# Minibinder variants against a Nocardiaceae antibiotic biosynthesis monooxygenase

The target is an antibiotic biosynthesis monooxygenase from Nocardiaceae.

Target sequence: MIAVIAELTIQEGKGADFESVFADLAAQIALHEPGNKQYQLVRSKAEPTSYRIFELYDDAAALELHGKSEHFRAAGQRLAPLLAAAPKIDYFEAV

Starting binder: GERSAIKELNRRSREQERLARLMLRELRKAAPEMSEARARAIVRAFAFLTQPHLDMGDEEALREVAGQSGVPLEMLREVFRDAARQ

Structure prediction before any mutation:
Amino acid sequence: MIAVIAELTIQEGKGADFESVFADLAAQIALHEPGNKQYQLVRSKAEPTSYRIFELYDDAAALELHGKSEHFRAAGQRLAPLLAAAPKIDYFEAV
Amino acid sequence: GERSAIKELNRRSREQERLARLMLRELRKAAPEMSEARARAIVRAFAFLTQPHLDMGDEEALREVAGQSGVPLEMLREVFRDAARQ
């Protein structure tokens, strides 16, 4: 099982737009990606422009299907202009 | 195996972070009248679209960022090429 932690910083005033795009994406993942086991957005209360996405996938094939999906590519295009910093993304073995 | 795939994904993530820093430097050279804030926005959008597990190639990401930002695609191609050589 593969875990992903994505660290995203969103432009001030764009949090609602970002959360709306994320909600649409998460709904599509729930419908189309049986190999995804978690797709959770969290927001820092101390730094409200700071977000994390916690993701779990059954294996590398499930992560690849996520990466090739039209819904993820389309969300990526909508999310990219909302960022205030380059994303930091780390990958883990879930134990 | 899965551990090997995770190691490769993390290696690619670090390389993408390095490439983003180099592209910012090259973009600021190529477009010195562009504000720092706009240059950073262009590069971070590219970095997001080229994250290791999103299956979008570098050229497709360059075209997307050019379209969203209004920056000439050929300028972004040269910036990317100059950064990637380093």

Every structure and binding outcome described here is a computational prediction, not a measurement.

## A45L and F48V

A45L and F48V, compared with the starting baseline, produce equivalent predicted binding. In the binder's second helix, L45 rests on target A80 as alanine does. F48 reaches target L8, G76, L79, A80, L83 and P87, while the smaller valine keeps only G76, A80 and P87. The contacts do not explain why this thinner packing is tolerated. Neither edit is kept.

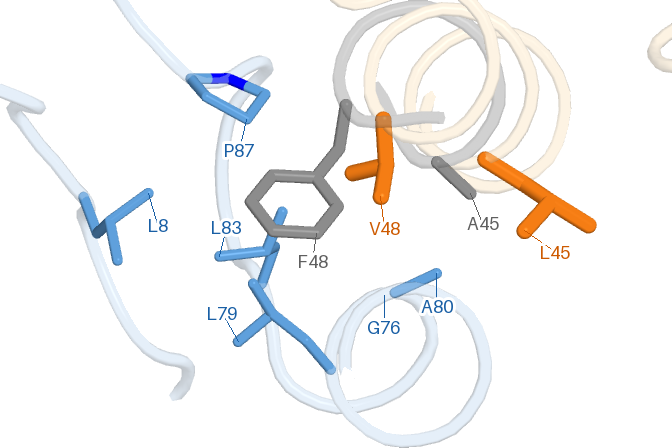
F48V and A45L beside target L8, G76, L79, A80, L83 and P87, with old side chains gray, new ones orange and target residues blue. The close-ups each come from a single predicted structure, whose polar contacts are dashed; the text counts only contacts that most of the models share.

## R3I and P52S

Once R3I and P52S are introduced, the predicted interaction weakens. R3, in the binder's first helix, forms a salt bridge with target E93, and loop residue P52 lies against target Y91. Isoleucine has no charge and serine offers less nonpolar surface, but the mutant cannot be placed reliably, so the cause stays open.

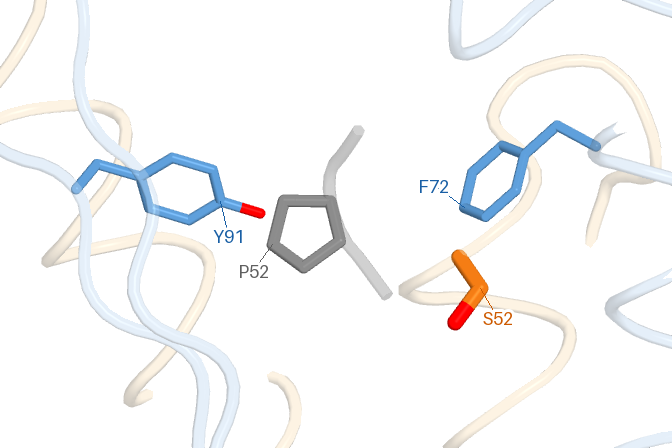
P52S, laid onto the baseline's pose, near target F72 and Y91.

## P52V and E64R

The mutant with binder edits P52V and E64R is predicted to perform far worse than the baseline. It replaces the proline against target Y91 and reverses a third-helix charge beside target Q77. No dependable pose emerges. Proline's rigidity may help shape the loop, though neither edit is isolated.

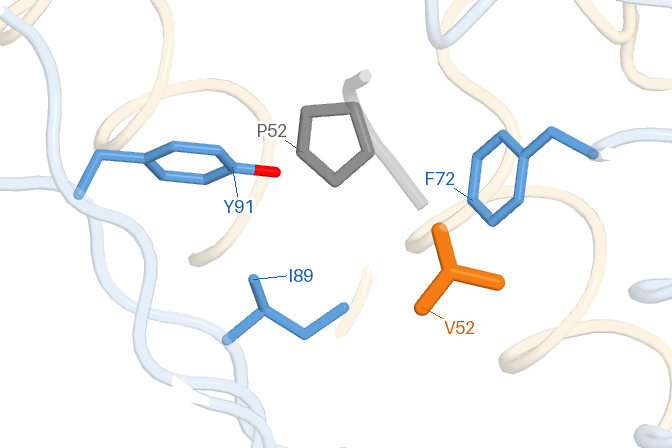
P52V, laid onto the baseline's pose, near target F72, I89 and Y91.

## N10I and A47Y

Once N10I and A47Y are made, the modelled interaction is undermined. Binder N10 hydrogen-bonds to the backbone of target Y91, which an isoleucine side chain cannot do. Binder A47 grazes target A86 and P87, where tyrosine may not fit. The mutant's placement is uncertain, so both explanations are tentative.

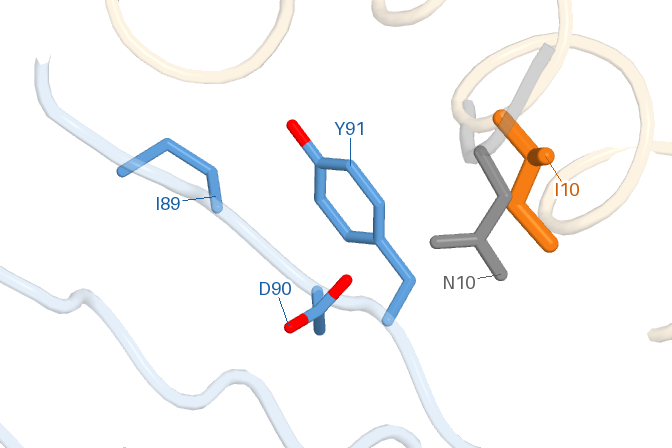
N10I beside target I89, D90 and Y91.

## L54S

With L54S, predicted binding goes up. The binder's loop leucine lies against target F72 and R73, whereas serine only brushes G67 and F72. Binder Q51 gains contact with F72, while H53 loses target I89 and D55 loses its backbone hydrogen bond to R73. A small, neutral residue may let the loop settle more comfortably. L54S joins the baseline.

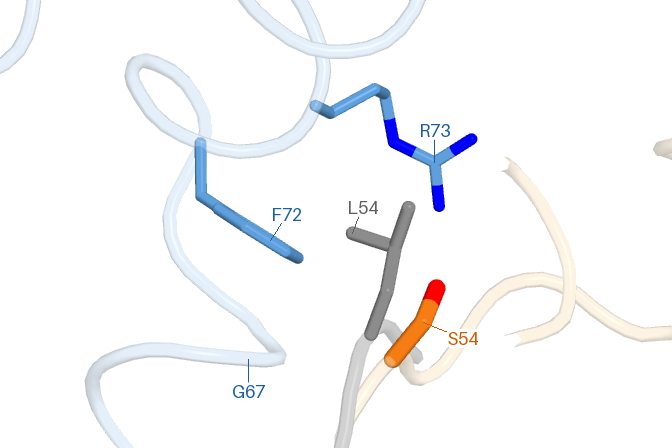
L54S beside target G67, F72 and R73.

## D55Y

D55Y produces predicted binding equivalent to the new baseline's. Both residues at this loop position touch target K68 and share a backbone hydrogen bond with target G67. Tyrosine trades a salt bridge to target R73 for packing against target E64 and G67, apparently an even exchange. D55 stays.

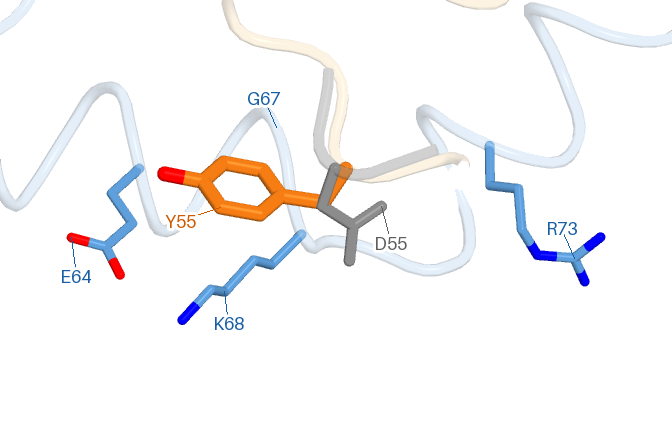
D55Y beside target E64, G67, K68 and R73.

## A45H

Once A45H is introduced, the predicted interaction persists at about the same strength. Histidine keeps alanine's contact with target A80, although some packing elsewhere lapses, including binder F48 against target L8. The position seems to accept larger side chains without benefit, and A45 stays.

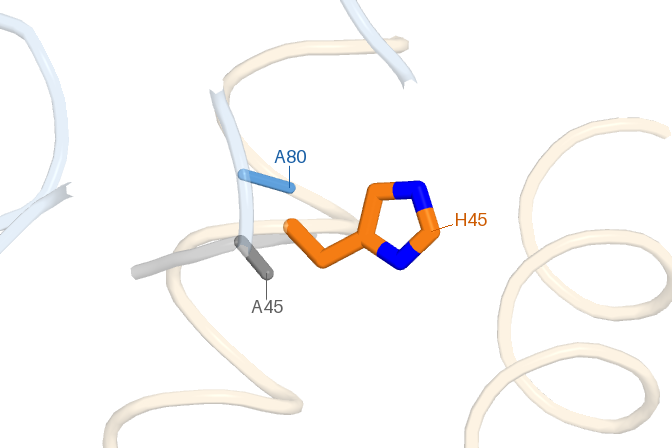
A45H beside target A80.

## H53V and E64Q

The mutant with binder edits H53V and E64Q performs worse than the baseline in the prediction. Loop residue H53 nestles against target L63, F72 and Y91 and hydrogen-bonds to Y91. Valine keeps those neighbors but loses the bond, and binder D55 loses its backbone bond to target G67. Q64 still touches target Q77, making H53V the likelier cause, though it is not isolated.

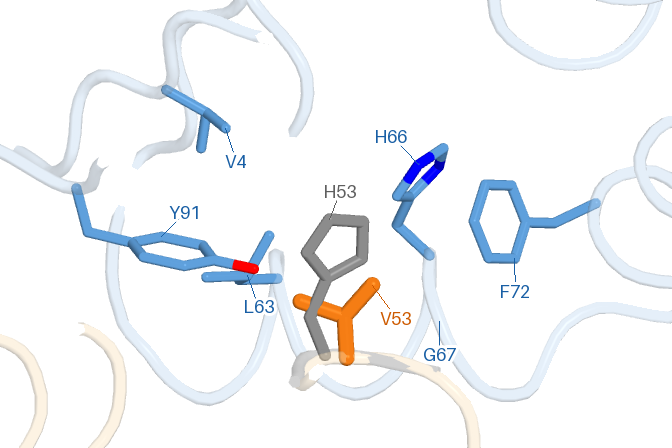
H53V among target V4, L63, H66, G67, F72 and Y91.

## H53F

Once H53F is made, the modelled interaction is severely undermined, and no reliable pose is found. Phenylalanine offers a ring to target L63, F72 and Y91, but it is larger than histidine and cannot hydrogen-bond to Y91. An aromatic ring alone appears insufficient.

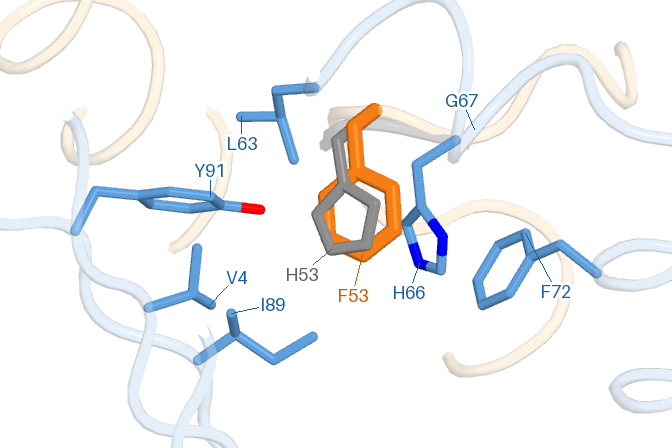
H53F among target residues including L63, F72, I89 and Y91.

## H53G

With H53G, predicted binding goes down sharply. Glycine gives up histidine's packing and its hydrogen bond to target Y91, leaving only faint contact with target G67 and K68. It may also loosen the loop. Together, the substitutions suggest that this site needs both histidine's shape and its polarity.

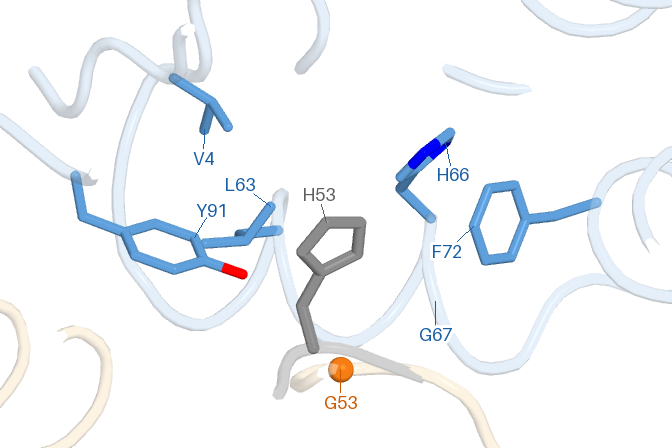
H53G among target V4, L63, H66, G67, F72 and Y91.

## I6Y and P52W

I6Y and P52W produce far looser predicted binding than the baseline. Binder I6 fits against target I2, Y91, F92 and E93, and binder P52 also meets Y91. Bulky aromatics may overcrowd this surface, but the mutant has no trustworthy pose, and the edits' effects cannot be separated.

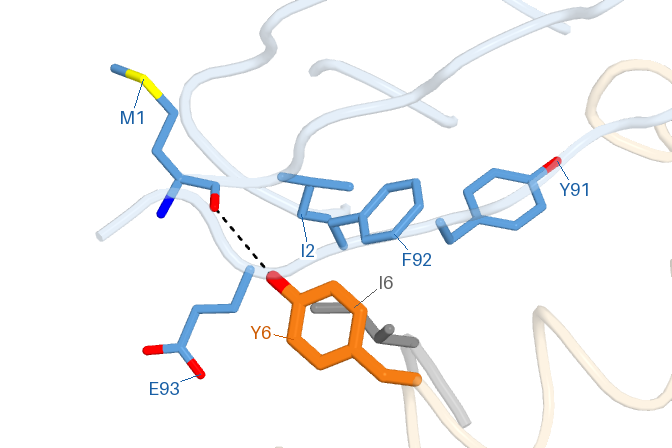
I6Y beside target M1, I2, Y91, F92 and E93.

## R3N

Once R3N is introduced, the predicted interaction holds about steady. Asparagine loses the salt bridge to target E93 and scarcely reaches that residue, so the bridge looks dispensable. This casts suspicion on P52S in the earlier pairing with R3I, although isoleucine could carry its own cost. R3 stays.

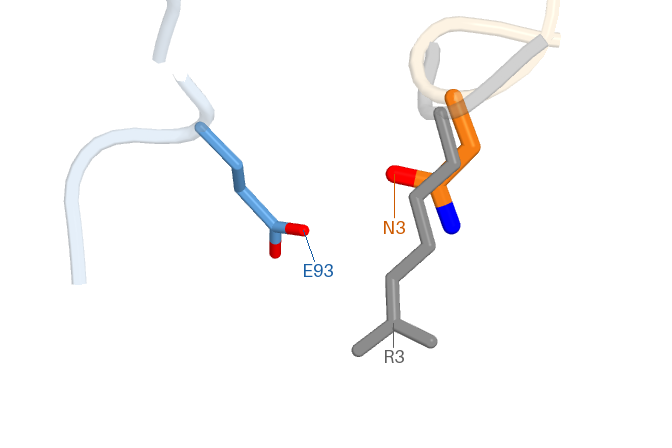
R3N beside target E93.

## H53G and D55Y

The H53G and D55Y mutant is predicted to perform worse than the baseline. Glycine again forfeits the hydrogen bond to target Y91 and most packing, and binder Q51 leaves target F72. Y55 lies against target E64, G67 and K68, retaining the backbone bond to G67. The decline is milder than with H53G alone, so tyrosine may compensate in part. Neither edit is kept.

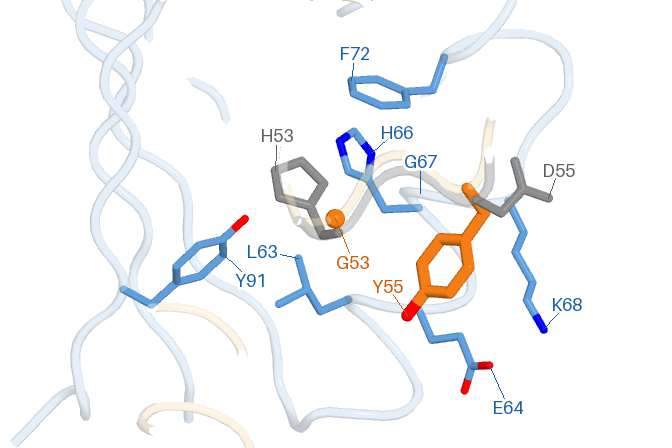
H53G and D55Y beside target L63, E64, H66, G67, K68, F72 and Y91.

## E2D and E64I

Once E2D and E64I are made in the binder, the predicted interaction is greatly strengthened. E2 touches target M1 and I2 and hydrogen-bonds to the M1 backbone. The shorter aspartate keeps that bond, adds one to the backbone of target A60, and sits against target I2 and D59. I64 still meets target Q77, now with a nonpolar side chain. Either change could account for the gain, and both join the baseline.

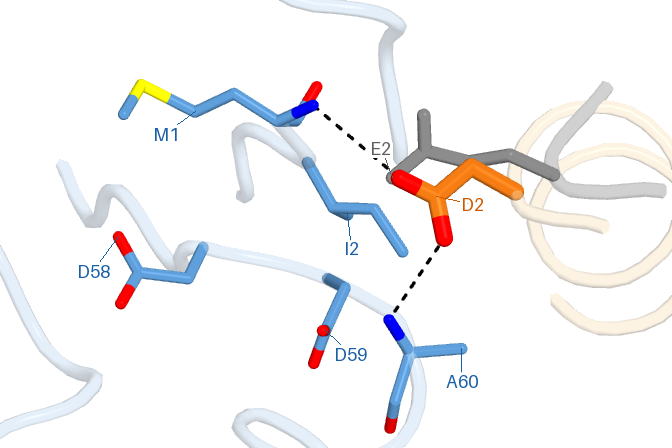
E2D beside target M1, I2, D58, D59 and A60.

## N10Y and R44G

With N10Y and R44G, predicted binding goes up markedly. Y10 loses asparagine's hydrogen bond to the target Y91 backbone and only skims that residue. G44 loses arginine's bonds to the backbone of target L83 and A84. Meanwhile, binder A41 and A47 gain packing against target A84 and A86, respectively.

Removing the long arginine may let the second helix sit closer to this target loop, but neither edit is tested alone. The gain comes despite binder E17 approaching the like-charged target D90. Both edits are carried forward.

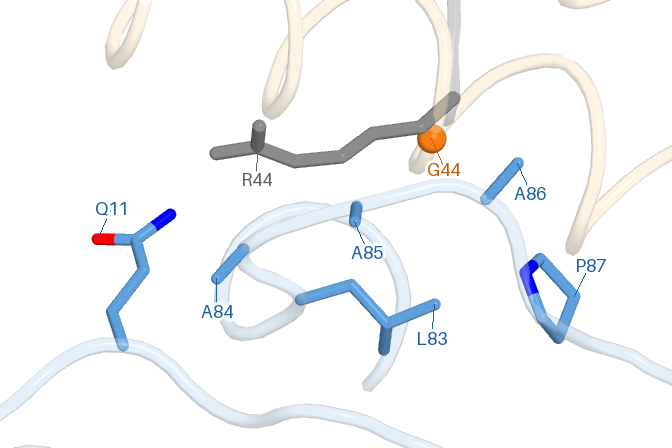
R44G beside target Q11 and L83 through P87.

## A41L and S54D

A41L and S54D produce much looser predicted binding than the baseline. Binder A41 touches target A84 and shares a backbone hydrogen bond with it. Leucine touches A84 and target Q11 but lacks that bond. D54 presses on target F72, which serine only brushes, while binder Q51 loses F72 and binder L49 loses target Q77. Bulk in the helix, charge beside an aromatic ring, or both may disturb the fit.

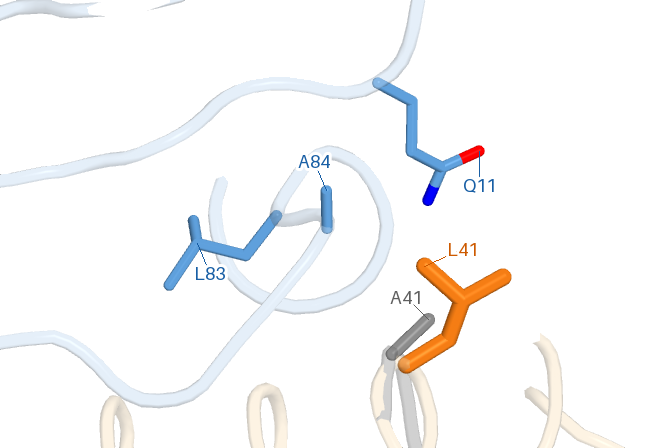
A41L beside target Q11, L83 and A84.

## E60D

Once E60D is introduced, the predicted interaction persists essentially unaltered. E60, in the binder's third helix, forms a salt bridge with target R73, which the shorter aspartate hardly reaches. This bridge also seems to contribute little. E60 stays.

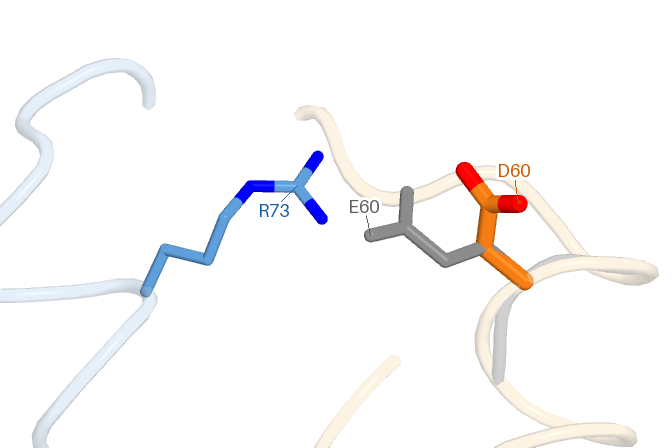
E60D beside target R73.

## E2D, N10Y, R44G, L54S and E64I together

The best design overall carries these five edits. It is predicted to bind far better than the start, and its interface is modelled with confidence.

Final binder: GDRSAIKELYRRSREQERLARLMLRELRKAAPEMSEARARAIVGAFAFLTQPHSDMGDEEALRIVAGQSGVPLEMLREVFRDAARQ

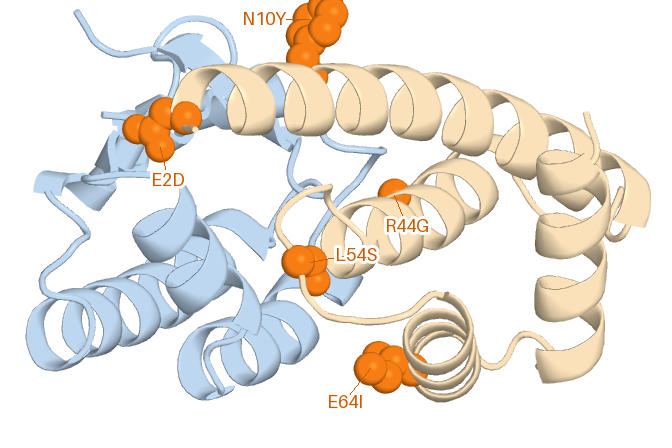
The whole final complex, with the target pale blue, the binder pale orange and side chains that differ from the start as orange spheres.

## What the predictions favor

The predictions favor a close fit around target Y91, supplied by binder I6, L9, P52 and H53. The clearest preference is histidine at 53, which both packs and hydrogen-bonds. Proline at 52 is worth keeping, since every mutant replacing it fares worse, although always alongside another edit. Nonpolar binder residues F48 and L49 cover the patch around target G76 and A80, while D2, S13, A41, D55 and Q68 hydrogen-bond to the target's backbone.

Small residues appear to suit the close approaches: serine at binder position 54 and, on evidence from paired edits, alanine at 41 and glycine at 44. D2 with I64, and Y10 with G44, are favored as pairs. The salt bridges from binder positions 3, 55 and 60 can each be lost at little predicted cost.

The predictions argue against replacing H53, putting large aromatics at both 6 and 52, and combining N10I with A47Y or A41L with S54D.